The binder covers a largely acidic surface where a helix meets neighboring loops, with aromatic side chains set among the charges. This surface belongs to the target, an Activator of Hsp90 ATPase homologue 1/2-like C-terminal domain-containing protein from Amycolatopsis.

Target sequence: MPHVLGDAWDFLVGRDGVQIWLGPGTELPREGGVSYETANGTTGKVDRFTPREAVRLTWRPKDWEHDSTVQLTVSAAGQKTVVKFEQDRLADADERAEQRAYWTDVIEHLTAALAER

The binder is a nanobody, and it starts as: QVQLQESGGGLVQAGGSLRLSCAASGRTASINLMGWFRKAPGKEREFVAAIRLIGGTTYYADSVKGRFAFSRDNAKNTVYLQMNSLKPEDTAVYYCVAQYLNRRKLSKPSDAAYWGQGTQVTVSS

Here is the predicted structure of the unmutated complex.
């Protein structure tokens, strides 16, 4: 992302960014052990929140029969920020392919939204 | 925003065949399930068939298993439902439907995020 880390981080964990990658109608909890639920039915619990570095949480969309783990990480690359979404505990190759498509779409939307700021 | 356009409906005699098409347009990268529901006079909308676009897994209502077959054209964001051995009870308006990524179900009307306008299939005795 062509933005400095502090601005990118504030956007990603703020309401505007969170509605894109996590889901609508919720605020991202800022400490471990706190649960969340989005308006479109995704549930989970924040595992760790490290400001300007990472957030790790459990992530279970509506109708899923299992949890997964998502980790969002940011790091500086000069005047740019590298944003990485990692997801673990996916059931099979089809689910992994679906999640690659989802995070690709998310990153495109996050990039566009941040560019308009 | 995804728009769904059905085609291929019509009148056929019992035992005959039709192929339904549904073309998706708009933000098609945001969906992973496409399928068909049908509405017969005096009945509720019922699930007919669905396909997961990633992986290609297909699902059929018991009443159509072995007679209906799904396929798709990824280059055109189009799915097809081949309907063989048609019976009078298959007569209905057939609606193309779609559901968002990260959803697992498209088995009841409330699961569908997008609906087409419908195409009439009539199977005469």
């Amino acid at each position: 992302m062509p933005h400095v880390l502090g601005d990118a981080w504030d956007f990603l964990v703020g309401r505007d960014g969170v509605q894109i990658w996590l889901g609508p109608g919720t605020e991202l909890p800022r400490e471990g052990g706190v649960s969340y639920e989005t308006a479109n039915g995704t549930t989970g619990k924040v595992d760790r929140f490290t400001p300007r570095e990472a957030v790790r949480l459990t992530w279970r969309p509506k109708d899923w029969e299992h949890d997964s783990t998502v980790q969002l990480t940011v790091s500086a690359a000069g005047q740019k920020t590298v944003v990485k979404f990692e997801q673990d505990r996916l059931a099979d190759a089809d689910e992994r392919a679906e999640q690659r498509a989802y995070w690709t779409d998310v990153i495109e939307h996050l990039t566009a939204a941040l560019a308009e700021r | 925003q995804v728009q769904l356009q059905e085609s291929g409906g019509g009148l056929v005699q019992a035992g005959g065949s039709l192929r339904l098409s549904c073309a998706a347009s708009g933000r098609t990268a945001s969906i992973n399930l496409m399928g068909w529901f049908r509405k017969a006079p005096g009945k509720e909308r019922e699930f007919v068939a669905a396909i997961r676009l990633i992986g290609g897994t297909t699902y059929y209502a018991d009443s159509v298993k072995g007679r209906f077959a799904f396929s798709r054209d990824n280059a055109k964001n189009t799915v097809y439902l081949q309907m063989n051995s048609l019976k009078p009870e298959d007569t209905a308006v057939y609606y193309c439907v779609a559901q968002y990524l990260n959803r697992r179900k498209l088995s009841k009307p409330s699961d569908a995020a997008y609906w087409g306008q419908g195409t009439q299939v009539t199977v005469s005795s």

All structures and binding effects described here are computed, and none has been measured. Residues are numbered sequentially along each chain, without an antibody numbering scheme. Each variant is made from and compared with the baseline, the best design so far.

What happens with N to V at position 102? This asparagine, in the binder's CDR3 loop, rests against target W59, P61 and Y102 and makes backbone hydrogen bonds with W64 and E98. The predicted effect is strongly negative, and no reliable binding pose emerges. Valine may seem suited to aromatic neighbors, but it branches close to the backbone and could distort this snug stretch of loop.

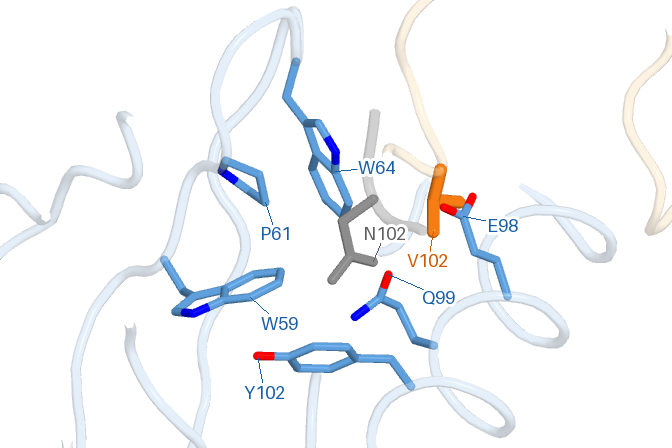
N to V at position 102, overlaid on the baseline pose near target W59, P61 and Y102, with the old side chain gray, the new one orange and target residues blue. Throughout, dashed lines are the polar contacts of just the one model drawn; the discussion ignores those that don't recur across predictions.

What about combining R to L at position 27, N to D at position 32 and N to T at position 102? In CDR1, binder R27 forms a salt bridge with target D105 and a hydrogen bond with H109, while binder N32 grazes target E98. Binder N102 occupies the aromatic patch. Together the swaps have a strongly negative predicted effect, leaving the binder's placement uncertain. Threonine branches like valine, and aspartate may repel target E98, but no single swap can be blamed.

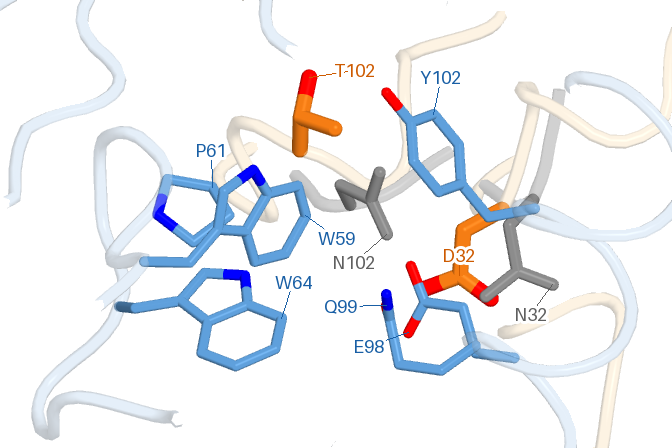
N to T at position 102 and N to D at position 32, overlaid on the baseline pose near target W59, E98 and Y102.

How does R to Q at position 104 fare? This CDR3 arginine lies against target D63, W64 and E95 and forms salt bridges with E95 and E98. The variant shows a large negative predicted effect and yields no trustworthy pose. Glutamine can hydrogen-bond but has no charge, so the loss of both salt bridges is a likely cause.

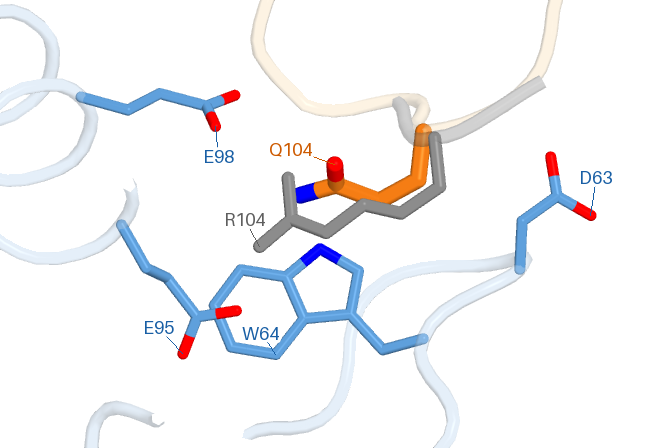
R to Q at position 104, overlaid on the baseline pose near target W64, E95 and E98.

What does G to R at position 55 do? The glycine, in CDR2, only brushes target D94. Here the predicted effect is strongly negative, with no dependable pose. Although the nearby aspartate offers an opposite charge, arginine may be too large for the space.

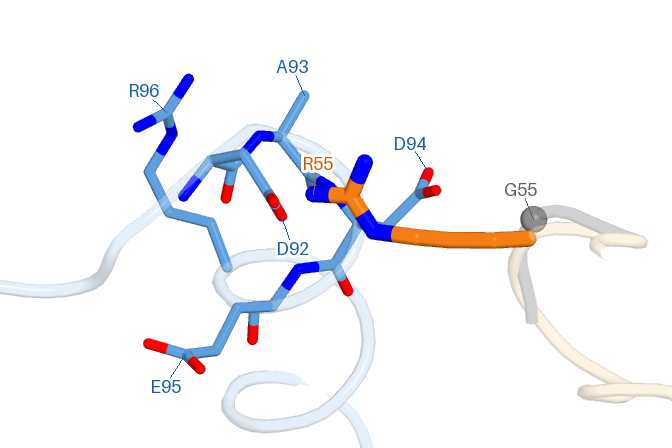
G to R at position 55, overlaid on the baseline pose near target D94, E95 and R96.

And R to K at position 52? This CDR2 arginine forms a salt bridge with target E98. The predicted effect is roughly neutral, so the starting design remains the baseline. Lysine makes the same bridge, suggesting that charge matters more here than exact shape.

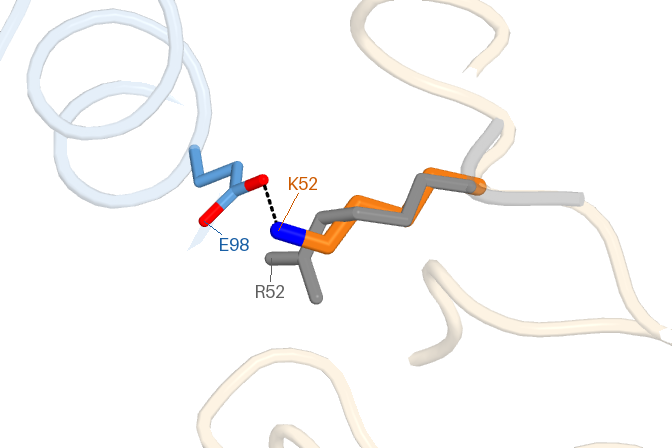
R to K at position 52, beside target E98.

What comes of R to W at position 104? The binder's arginine contacts target D63 and W64 while pairing with E95 and E98. The swap is strongly negative in its predicted effect, and the binder cannot be placed with confidence. Tryptophan offers a broad surface for packing, but that apparently cannot replace a positive charge among these acids.

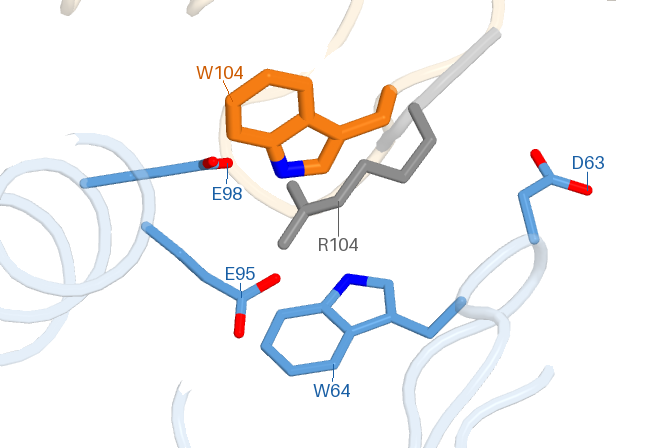
R to W at position 104, overlaid on the baseline pose near target W64, E95 and E98.

What if R to H at position 27, G to N at position 55 and R to H at position 104 come together? Binder R27 engages target D105 and H109, the glycine skims target D94, and binder R104 bridges to target E95 and E98. The predicted effect is strongly negative, and the pose is unresolved. Histidine is shorter than arginine and mostly uncharged at neutral pH, so lost salt bridges are plausible, though the three contributions cannot be separated.

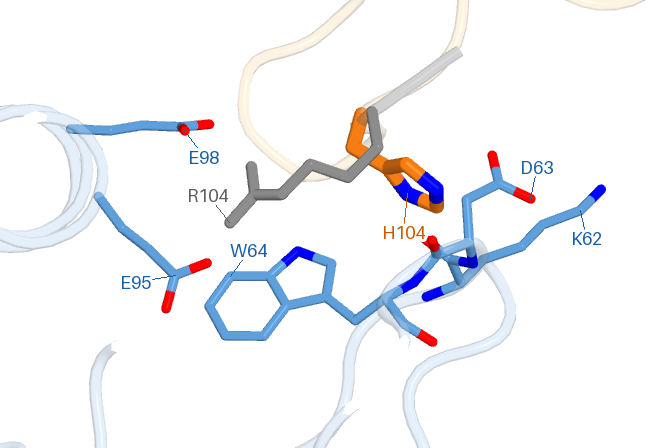
R to H at position 104, overlaid on the baseline pose near target W64, E95 and E98.

How about K to R at position 105? This CDR3 lysine leans on target D63. A large negative predicted effect follows, without a credible pose. The charge is unchanged, and the contacts do not explain the result.

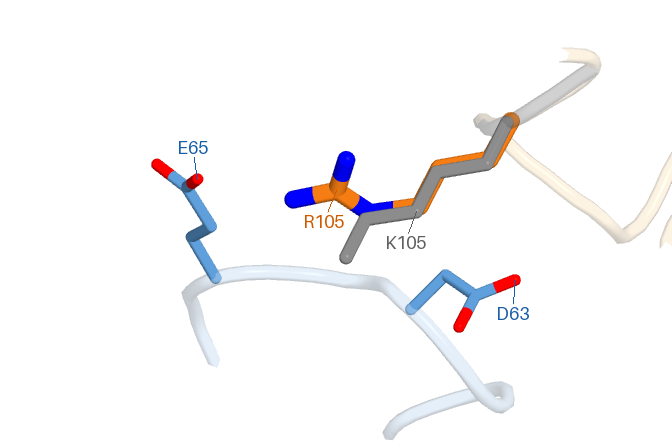
K to R at position 105, overlaid on the baseline pose near target D63 and E65.

What follows from R to N at position 103? This CDR3 arginine hydrogen-bonds to the backbone of target N40 and lies along K62. The swap's predicted effect is strongly negative, with no convincing placement. Asparagine can donate a hydrogen bond too, but is probably too short to reach the same partner.

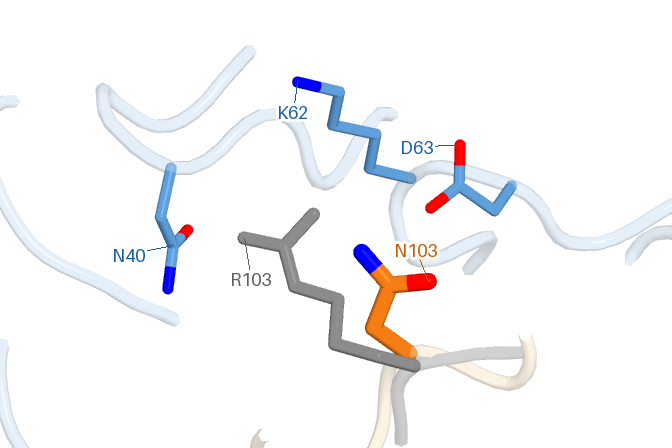
R to N at position 103, overlaid on the baseline pose near target N40, K62 and D63.

And R to T at position 103? This replaces the same arginine, which touches target N40 and K62. Again the predicted effect is strongly negative and the pose uncertain, so the baseline stays. Two short polar replacements now point to a need for reach.

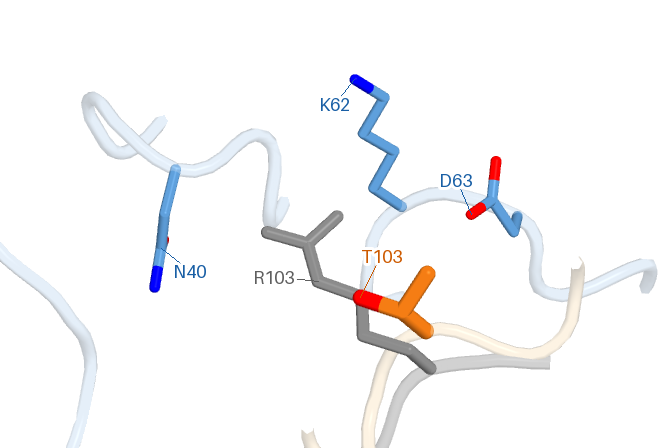
R to T at position 103, overlaid on the baseline pose near target N40, K62 and D63.

What happens with I to Y at position 54, G to T at position 55 and L to R at position 101? In CDR2, the isoleucine sits against target A97 and E98, and the glycine grazes D94. In CDR3, the leucine rests on target Y102. The predicted effect is strongly positive, and all three swaps enter the new baseline.

The tyrosine contacts target E98 and A101, and the threonine touches and hydrogen-bonds to target D94. The arginine keeps the contact with target Y102 and adds a salt bridge to D105. Elsewhere, binder R52 and T57 pick up target D94, and binder R103 meets target D63. Two salt bridges disappear, from binder R27 to target D105 and from binder R104 to target E98. The new bonds to acidic side chains plausibly outweigh these losses, but this variant isolates no single swap.

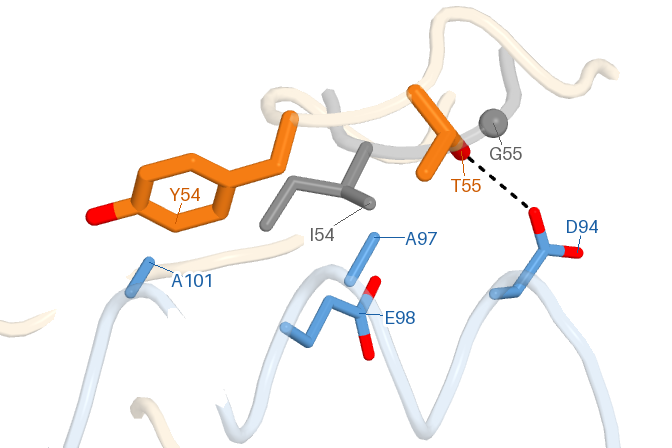
I to Y at position 54 and G to T at position 55, beside target D94, A97, E98 and A101.

How do R to Q at position 101, R to K at position 104 and K to S at position 105 fare together? In this baseline, binder R101 pairs with target D105, binder R104 with target D92 and E95, and binder K105 with target E65. The combination has a strongly negative predicted effect and is dropped. The binder adopts a different pose, with the glutamine contacting target I20, Y102 and H109. The new lysine retains target W64 and E95, while the serine scarcely reaches target E98. Removing two positive charges probably loosens the loop's modelled hold on the acidic surface.

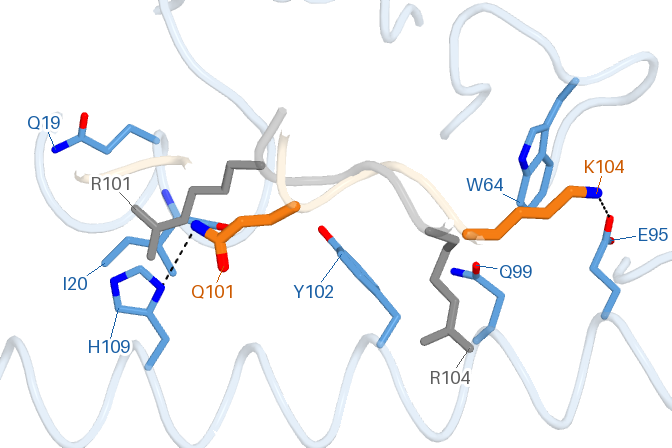
R to K at position 104 and R to Q at position 101, with the baseline binder overlaid on the new pose, near target I20, W64, E95, Y102 and H109.

What does Y to I at position 54 do on its own? The tyrosine lies against target E98 and A101. The predicted effect is positive, and this variant becomes the baseline. The restored isoleucine settles against target A97 and E98, and binder K105 gains packing with target E65. The smaller side chain may fit the helix better, and the earlier gain evidently comes from the swaps at binder position 55, 101 or both.

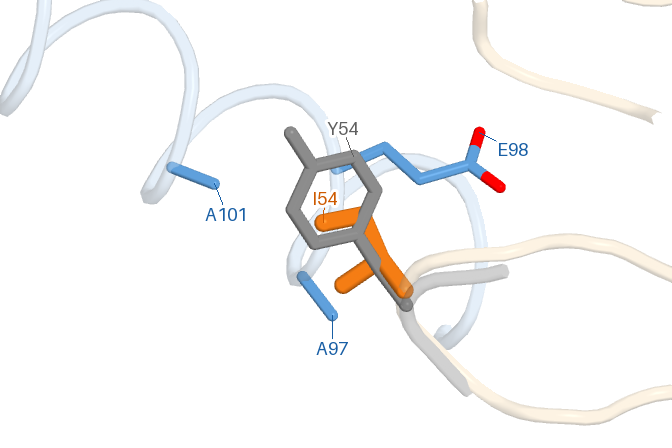
Y to I at position 54, beside target A97, E98 and A101.

What about T to G at position 55, R to L at position 101 and R to G at position 103? Binder T55 hydrogen-bonds to target D94, and binder R101 engages target A101, Y102 and D105. Binder R103 touches target N40, D63 and the similarly charged K62. With a strongly negative predicted effect and no reliable pose, the variant leaves the baseline in place. Any relief of repulsion near target K62 seems too small to offset the polar contacts removed, though each swap's share is unknown.

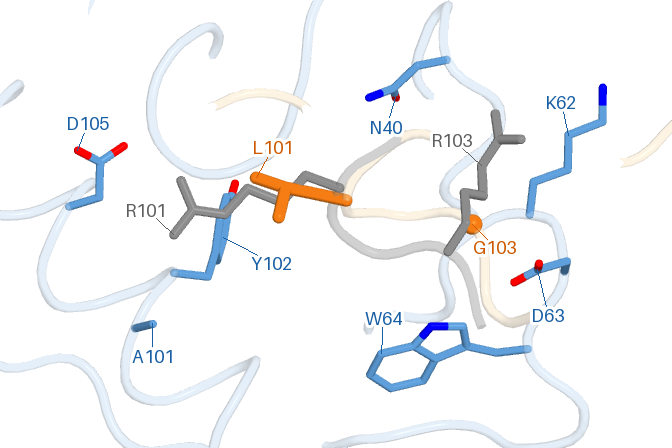
R to L at position 101 and R to G at position 103, overlaid on the baseline pose near target N40, K62, Y102 and D105.

What comes of T to M at position 57? This CDR2 threonine touches and hydrogen-bonds to target D94. The predicted effect is large and negative, no dependable pose emerges, and the swap is not kept. Methionine is longer and lacks a hydroxyl, so it probably forfeits the bond and may crowd the site.

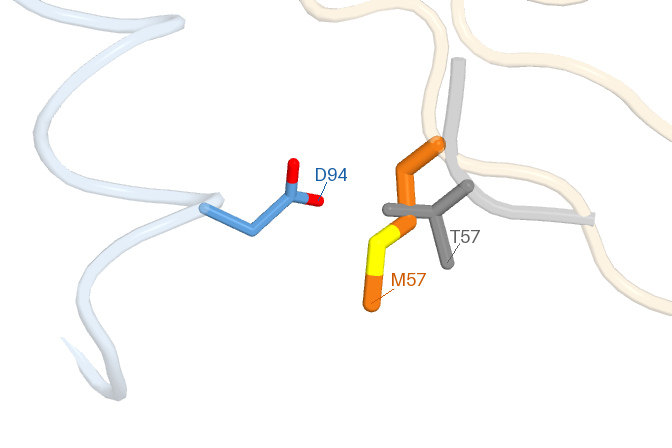
T to M at position 57, beside target D94.

Which design is best overall? It differs from the start by G to T at position 55 and L to R at position 101. Their joint predicted effect is strongly positive, and the interface is modelled with confidence.

Final sequence: QVQLQESGGGLVQAGGSLRLSCAASGRTASINLMGWFRKAPGKEREFVAAIRLITGTTYYADSVKGRFAFSRDNAKNTVYLQMNSLKPEDTAVYYCVAQYRNRRKLSKPSDAAYWGQGTQVTVSS

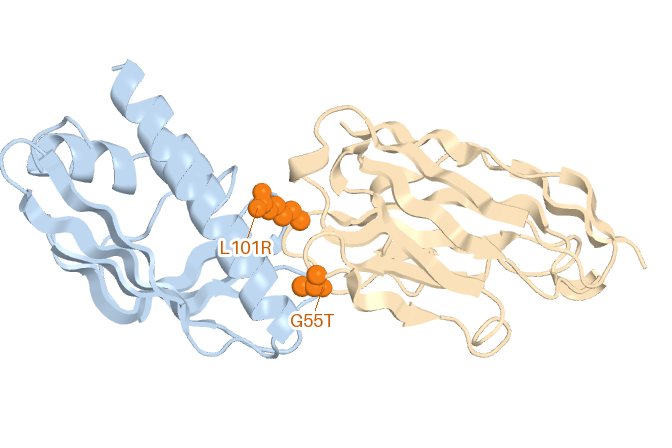
The whole final complex, with the target pale blue, the binder pale orange and the side chains changed from the start as orange spheres.

What does this target want from a binder? The predictions favor a CDR3 of long, positive side chains: R101 facing target Y102 and D105, R103 reaching target N40, R104 meeting target D92 and E95, and K105 beside target D63 and E65. Amid these, they favor asparagine at binder position 102, against the aromatic patch. In CDR2, they favor a positive charge at 52 for target E98, isoleucine over tyrosine at 54, and small hydroxyl-bearing side chains at 55 and 57 for target D94.

The predictions argue against shortening or neutralizing the CDR3 arginines, branching near the backbone at binder position 102, and long side chains at 55 or 57. Positive charge alone is not enough: arginine is disfavored at both 55 and 105, so each charge probably also has to fit its site.